User: This is a 91-residue minibinder against a Streptomyces alpha-L-fucosidase, possibly just one domain of the enzyme.

Starting design: MIFFNIYKEGDKAIVEVLYKDKNGKWQEKVFTYDAKLFKKVLKKLLKKAYKIVKKDKNYILIINPHKTPHGLQVNIALYRKKDYYKIYNNQ

Target: MALESPQPVTFDRIVLQEDITRGQRVESFAVDVWDRTTRKTAVRAGTIGYKRIEYLSAPVTSSKVRLRVLGARANPHMAKLGLSKAS

Structure prediction before any mutation:
């Protein structure tokens, strides 16, 4: 699951949600961000469930963000990959 | 199935609830509390979840805490057994 934007956006938190109407299935995930053509893994964590907010240690500016499900107990169904900034 | 999620956002404690109503339609409710009440609200949610499992043996309770720099985020999931085994039965 990936997000692309026409212009880079700055964010310090990543919001993840599974479609829990189909069950909580994700056991391990990573989130990648792109700096132009260079990919960097910004998050590596465990479960998601109904909603998980991952806080970054520093703001990230990127135009492409990708969620990778590294482990799941069944085929995962994502409801949201969101980017936000504290205001 | 019934889901609770509790986390802090700024000076607030946010509770999100997802459940099926009497008509089989999914509903989502959001409750906002002062962040100082986070522990109290979390305790009430856990007590509610354990009470449901005690009263109805067809429920399975899963609790996933996530530690963050801003405090604890907790997902509380109550599955009916048939749904749990269908979703998580690997073979």
């Amino acid at each position: 699951m990936a997000l692309e934007s026409p212009q880079p956006v700055t964010f310090d938190r990543i919001v993840l949600q599974e479609d829990i109407t189909r069950g909580q299935r994700v056991e391990s995930f990573a989130v990648d961000v792109w700096d132009r053509t260079t990919r960097k893994t910004a998050v590596r964590a465990g479960t998601i469930g109904y909603k998980r907010i991952e806080y970054l240690s520093a703001p990230v500016t990127s135009s492409k963000v990708r969620l990778r499900v590294l482990g799941a107990r069944a085929n995962p169904h994502m409801a949201k990959l969101g980017l936000s900034k504290a205001s | 199935m019934i889901f609770f999620n509790i986390y802090k956002e700024g000076d607030k404690a946010i509770v999100e609830v997802l459940y099926k109503d009497k008509n089989g339609k999914w509903q989502e409710k959001v409750f906002t509390y002062d962040a100082k009440l986070f522990k109290k609200v979390l305790k009430k949610l856990l007590k509610k979840a354990y009470k449901i499992v005690k009263k109805d043996k067809n429920y399975i309770l899963i609790i996933n805490p996530h530690k963050t720099p801003h405090g604890l985020q907790v997902n509380i999931a109550l599955y009916r057994k048939k749904d749990y085994y269908k979703i998580y039965n690997n073979q």

How does the design sit?

Reply: The binder's sheet covers target I20, Y50, K51 and I53. A binder loop reaches target Y55, and its second helix lies by target G23, Q24 and R73. All the interfaces here are computer models, and their effects on binding are predicted, not measured. Each variant is compared with the working design, the best so far.

User: Binder loop residue P69 only grazes target Y55. How's predicted binding affected by P69→K?

Reply: It isn't, really, so the edit is left out. Lysine lies against target Y55 and hydrogen-bonds to the L56 backbone, but contacts with target Y50 slip, perhaps cancelling the gain.

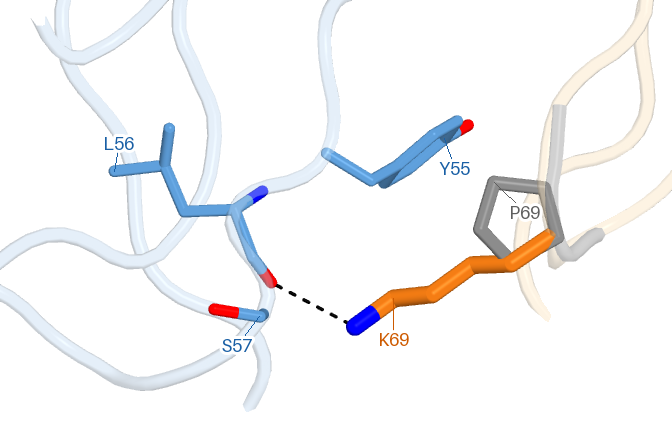
P69→K beside target Y55, L56 and S57, with the old side chain gray, the new one orange and the target blue. In every panel, a dashed line is a polar contact in that particular model; the text goes by what most predictions agree on, which may be fewer bonds.

User: Binder F3 rests on target I20 and Y50, while binder Q73 touches target I53 and bonds to its backbone. Are F3→W and Q73→F tolerated without loss of affinity?

Reply: No, predicted affinity is lost. The model finds no reliable placement, so crowding by either larger ring is only a guess.

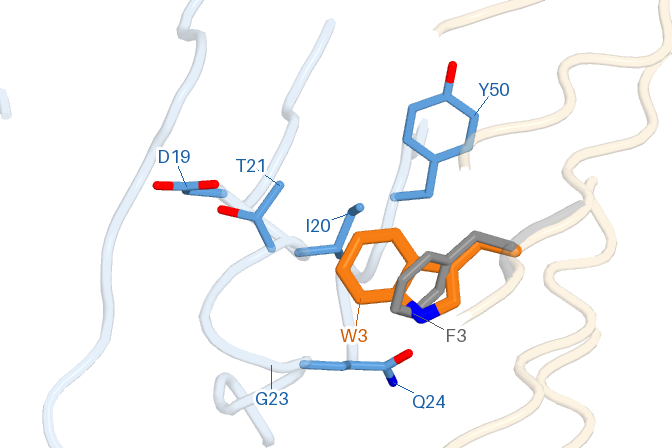
F3→W laid onto the earlier design's pose, near target I20, T21 and Y50.

User: Binder F3 and L18 both cover target I20 and Y50. Would you expect F3→R with L18→A to loosen the hold?

Reply: No, the predicted hold is unchanged, and the starting design stays. Both still touch target Y50. Arginine bonds to the target's I20 backbone and binder W26 now meets I20, which may offset the lost packing.

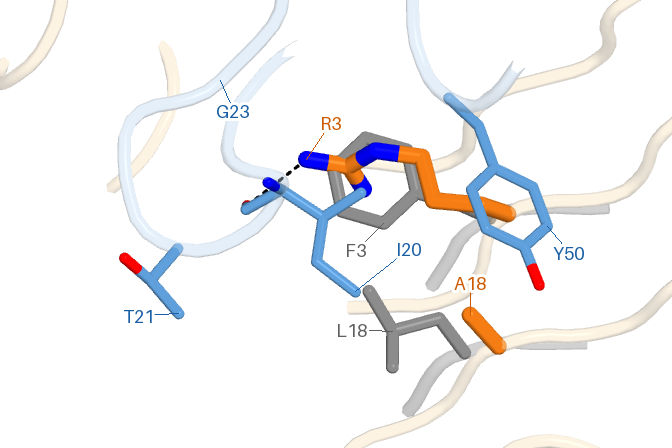
F3→R and L18→A near target I20, T21, G23 and Y50.

User: Binder Y84, in the second helix, brushes target R73. I'm deciding whether to order Y84→W. Does it bind better or worse?

Reply: Neither, it's predicted to be about the same and isn't kept. Tryptophan settles against target R73, but that contact apparently adds little.

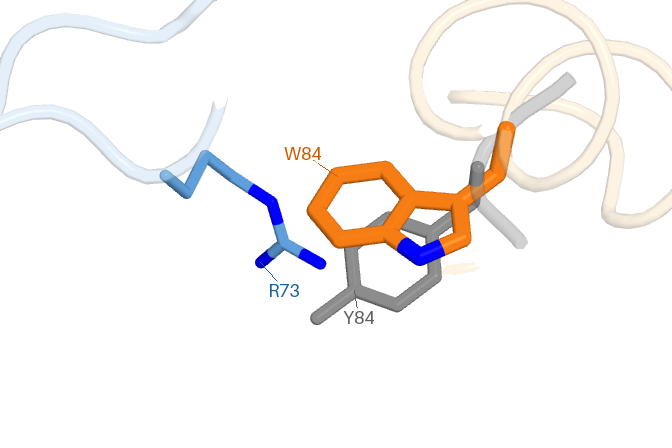
Y84→W beside target R73.

User: Binder E28 hydrogen-bonds to target Y50. Binder Y79 and Y88 bond to the target's Q24 backbone, and Y88 also leans on Q24 and R73. I was wondering whether E28→F, Y79→W and Y88→W make a weaker binder.

Reply: Yes, weaker by prediction, with no trustworthy pose. Adding bulk while removing those hydrogen-bonding groups may be too much, but no single edit can be blamed.

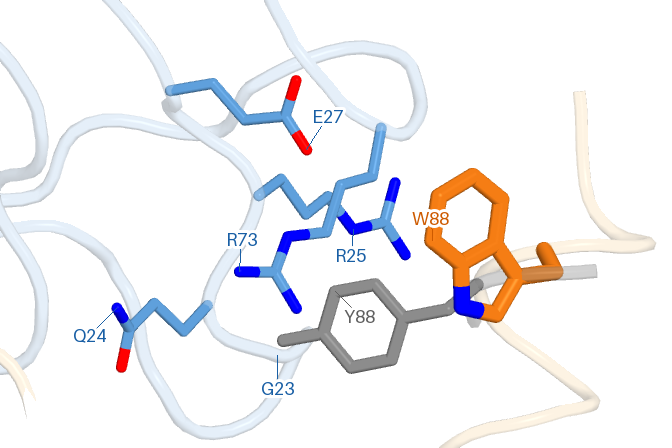
Y88→W near target G23, Q24, R25 and R73.

User: Binder Y88 still sits against target Q24 and R73. How's binding affected by Y88→H alone?

Reply: Positively, in the prediction, and this becomes the working design. Histidine keeps those contacts and the backbone bond, and adds target G23. A smaller ring probably nestles closer to this loop, where glycine leaves the backbone exposed.

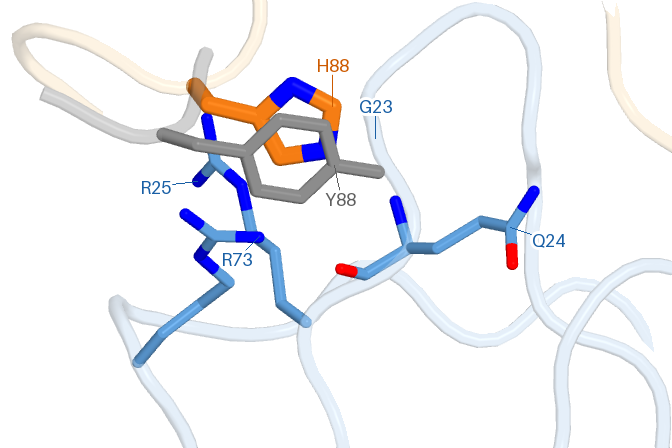
Y88→H near target G23, Q24, R25 and R73, with the old binder laid onto the new pose.

User: Binder N5, on the first strand, touches target Y50. Is N5→V tolerated without loss of affinity?

Reply: Yes, and predicted affinity even improves, so V5 is carried forward. Valine contacts both target Y50 and K51. It favors strands, and it likely suits the tyrosine ring and lysine's hydrocarbon stem better than a polar amide does.

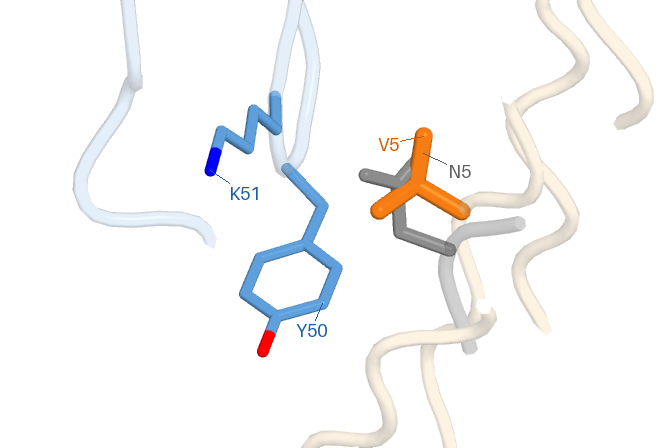
N5→V beside target Y50 and K51.

User: Would you expect F3→L, at the binder's contact with target I20 and Y50, to loosen the hold?

Reply: Yes, the predicted hold loosens greatly, and no dependable pose emerges. Hydrophobicity alone seems insufficient. Leucine may lack the reach or flat face that phenylalanine and arginine both offer.

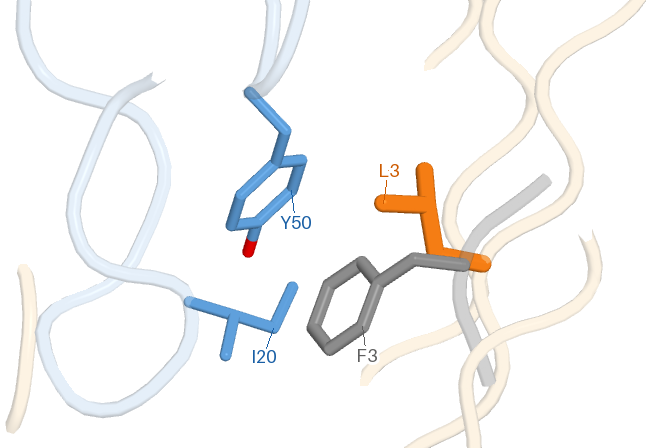
F3→L beside target I20 and Y50.

User: In the working design, binder N64 bonds to target Q24, binder Y79 skims target I20, G23 and Q24, and binder Y84 bonds to target R73. Would a variant with N64→S, Y79→K and Y84→Q bind better or worse?

Reply: Worse; predicted binding drops. None of the replacements holds a steady contact, and binder H88 leaves target G23. Together they seem to strip support from this side of the interface.

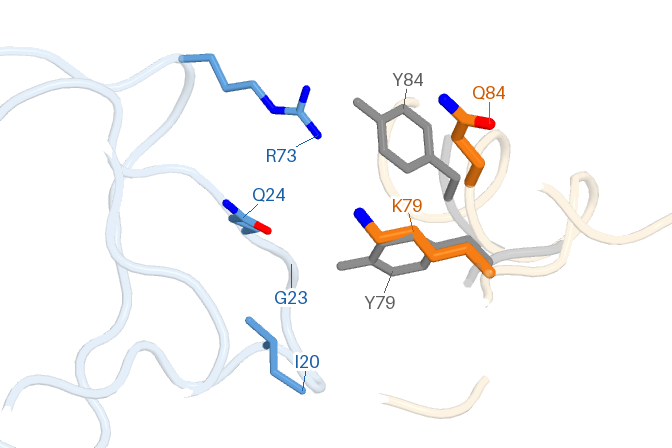
Y79→K and Y84→Q near target I20, G23, Q24 and R73.

User: Binder Y7 bonds to target K51 and rests on I53. Binder V17 hardly meets target Y50, while binder L18 covers target I20 and Y50. Do Y7→M, V17→G and L18→F make a weaker binder?

Reply: Yes, a weaker one in the model. Phenylalanine keeps leucine's contacts, but methionine only grazes target K51 and I53, and glycine makes no lasting contact. Glycine may also destabilize the strand, though the causes can't be separated.

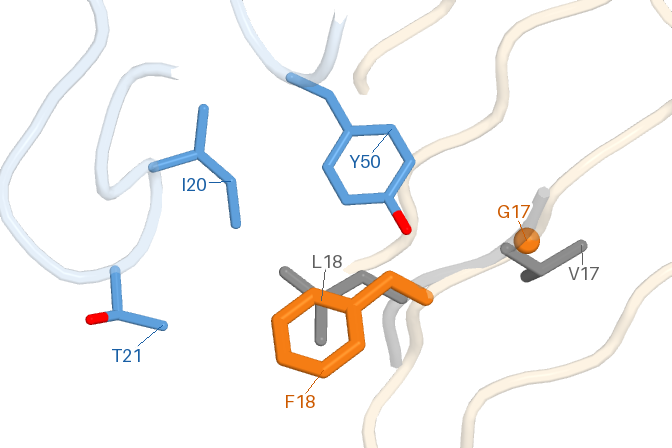
L18→F and V17→G near target I20, T21 and Y50.

User: Binder Y7 holds target K51 and I53, binder E28 bonds to target Y50, and binder Q91 brushes target A74 and N75. How's binding affected by Y7→N, E28→P and Q91→R?

Reply: Hardly at all, by prediction, so none is kept. Proline loses the Y50 bond, but asparagine bonds to target Y55 and the backbone of binder R91 to target H77. Gains and losses may balance.

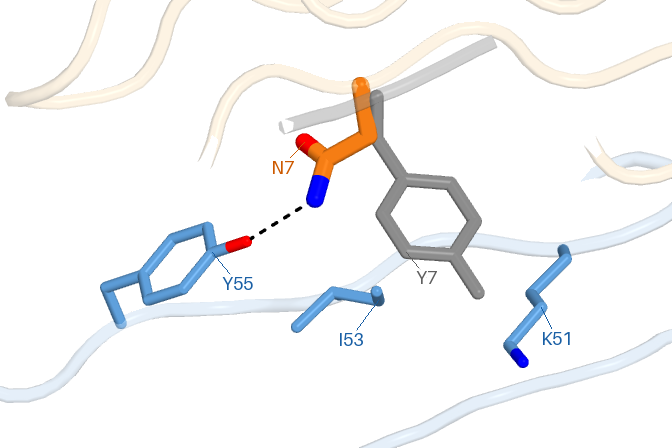
Y7→N near target K51, I53 and Y55.

User: Binder F4 has only a glancing contact with target Y50. Binder H88 touches target G23 and R73 and bonds to the Q24 backbone. Are F4→L and H88→F tolerated?

Reply: Yes, predicted affinity rises, and both join the working design. Phenylalanine gives up the hydrogen bond but spreads across target G23, Q24, R25 and R73, while leucine remains marginal. The broader ring contact is a plausible cause, though neither edit is tested alone.

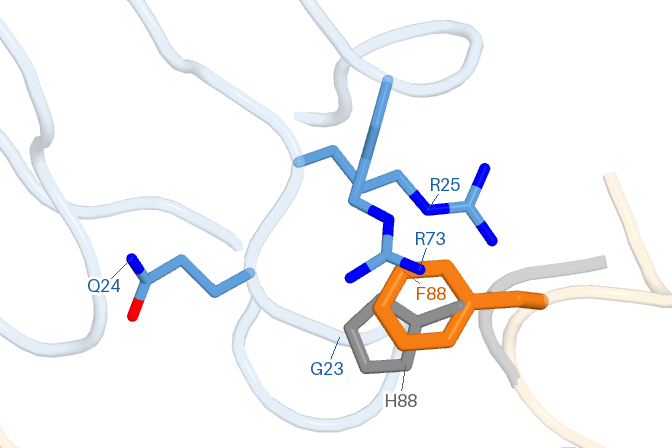
H88→F near target G23, Q24, R25 and R73.

User: Binder P69 and H70 now rest on target Y55. Binder I87 touches target R22, and its backbone bonds to target R25. Would you expect P69→K, H70→K and I87→A to loosen the hold?

Reply: No, they're predicted to tighten it, and all are carried forward. K69 stretches along target Y55, L56 and S57. K70 keeps Y55, despite nearing the like charge of target R13, and alanine preserves isoleucine's contacts. P69→K alone made no difference earlier, so the gain may depend on its companions or the changed background.

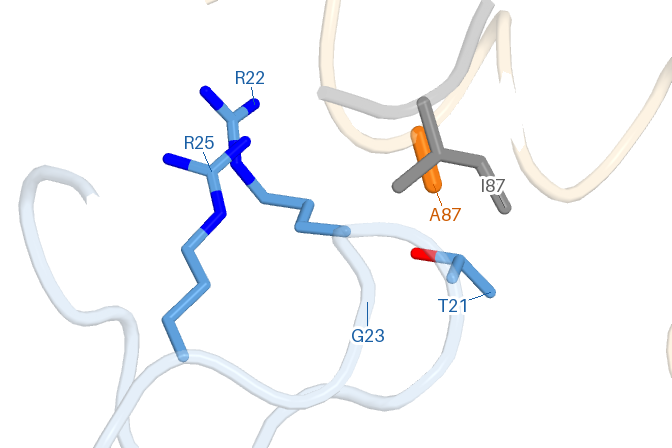
I87→A near target T21, R22, G23 and R25.

User: Binder T68 also lies on target Y55. Is T68→N worth ordering over the working design?

Reply: Predicted binding is about the same, so T68 stays. Asparagine touches target E54 and Y55 and bonds to the I53 backbone. The new bond may merely replace one with water.

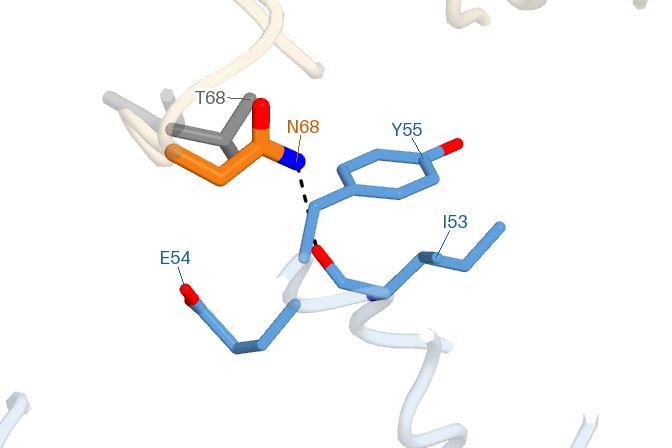
T68→N near target I53, E54 and Y55.

User: Binder K69 spans target Y55 to S57, and binder A87 touches target R22 and bonds through its backbone to R25. I was wondering whether K69→M with A87→P weakens binding.

Reply: Yes, it's predicted to. Methionine keeps lysine's contacts. Proline shifts to target R25 and R73 without the backbone bond, and binder F88 loses target G23 and R25. Proline distorting the helix is a likely explanation, though it isn't isolated.

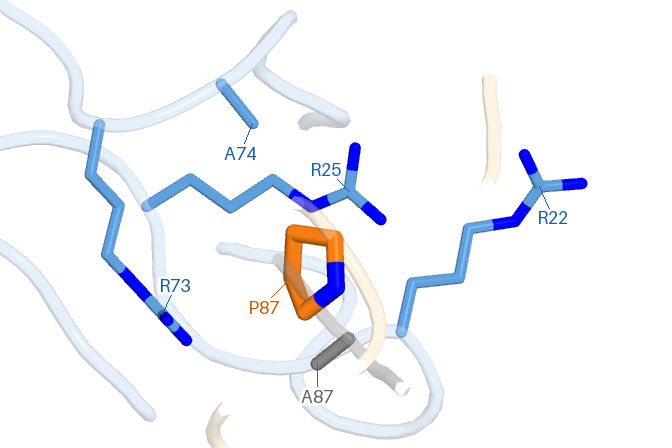
A87→P near target R22, R25, R73 and A74, with the old binder laid onto the new pose.

User: Binder L4 grazes target Y50. Binder H66 bonds to target T47's side chain and backbone and nestles against I48 and R52. How's binding affected by L4→I with H66→K?

Reply: Negatively, the model says. Isoleucine stays marginal. Lysine bonds to the target's I48 backbone but abandons T47, and it puts a positive charge beside R52. That makes it the likelier culprit of the pair.

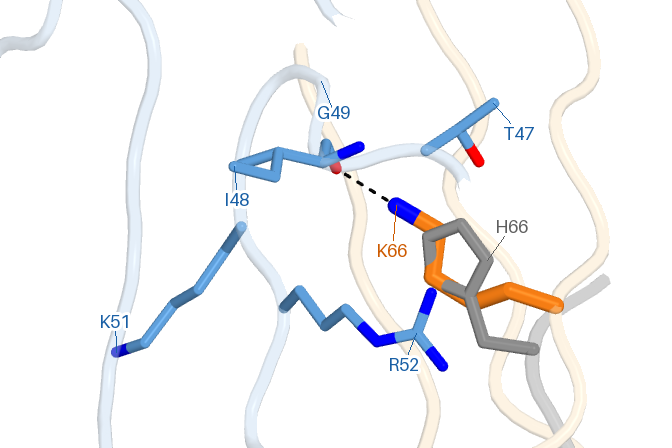
H66→K near target T47, I48, K51 and R52.

User: Binder E16 forms a salt bridge with target K51, binder K70 sits on target Y55 near R13, and binder F88 covers target G23 to R25 and R73. Are E16→Q, K70→E and F88→Y tolerated?

Reply: No, computed affinity falls. Glutamine hydrogen-bonds to target Y50 and K51, glutamate stays on Y55, and tyrosine adds a bond to the Q24 backbone. But the K51 salt bridge goes, as does one between binder E9 and target R13. Those losses may outweigh the new bonds.

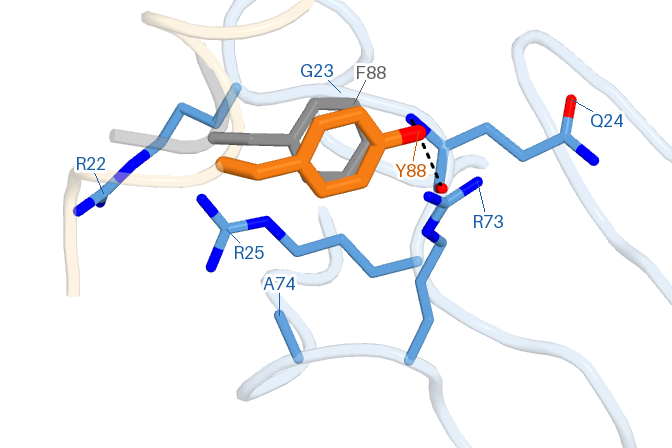
F88→Y near target G23, Q24, R25 and R73.

User: Binder A87 lies against target R22, with its backbone bonded to R25. Would you expect A87→Y to loosen the hold?

Reply: Yes, the predicted hold is far looser. Tyrosine contacts target T21, R22 and G23 and bonds to the T21 backbone, but the R25 bond disappears. The big ring may push the helix out of its seat.

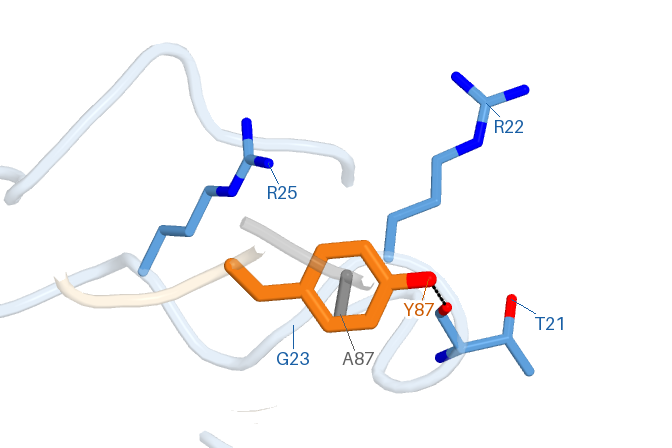
A87→Y near target T21, R22, G23 and R25.

User: Binder F3 still covers target I20 and Y50. If I order F3→H, should it bind better or worse?

Reply: Worse; binding is expected to drop. Histidine touches the same residues, so its contacts don't explain the loss. A smaller, more polar ring may cover them less well, and elsewhere binder F88 loses target G23.

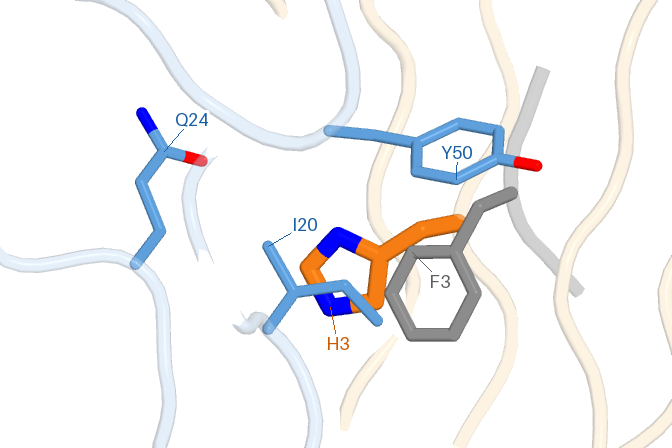
F3→H near target I20, Q24 and Y50.

User: Which design comes out best, and what does this target want?

Reply: The best carries F4→L, N5→V, P69→K, H70→K, I87→A and Y88→F. It is predicted to bind far better than the start, with a confidently modelled interface.

Final design: MIFLVIYKEGDKAIVEVLYKDKNGKWQEKVFTYDAKLFKKVLKKLLKKAYKIVKKDKNYILIINPHKTKKGLQVNIALYRKKDYYKAFNNQ

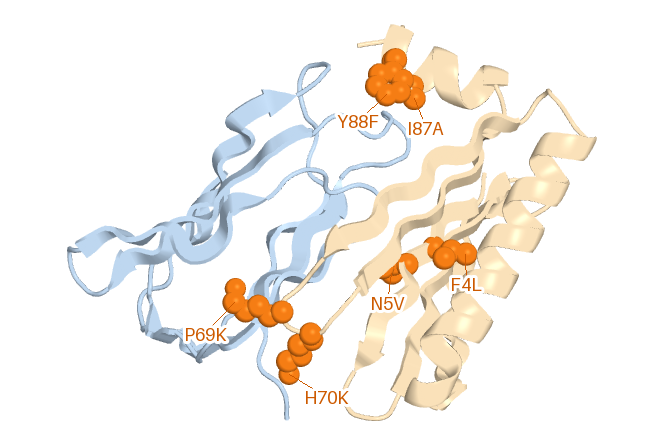
The whole final complex, with the target pale blue, the binder pale orange and side chains that differ from the start as orange spheres.

The predictions favor nonpolar cover over target I20, Y50 and the stem of K51, supplied by binder F3, V5 and L18. Position 3 does poorly with leucine or histidine, though arginine is tolerated alongside L18→A.

Along target G23 to R25 and R73, they favor a compact ring at binder 88, with phenylalanine in the best design. Beside it, they favor a residue at 87 that preserves the backbone bond to target R25, as alanine does, and they strongly disfavor tyrosine.

With less certainty, since these positions change in groups, they favor binder E16 opposite target K51, binder H66 at target T47, binder N64 at target Q24 and the binder's loop lysines along target Y55. They also caution against proline at binder 87 and glycine at 17. Extra contacts alone don't ensure better predicted binding, especially when they cost a salt bridge or displace an existing fit.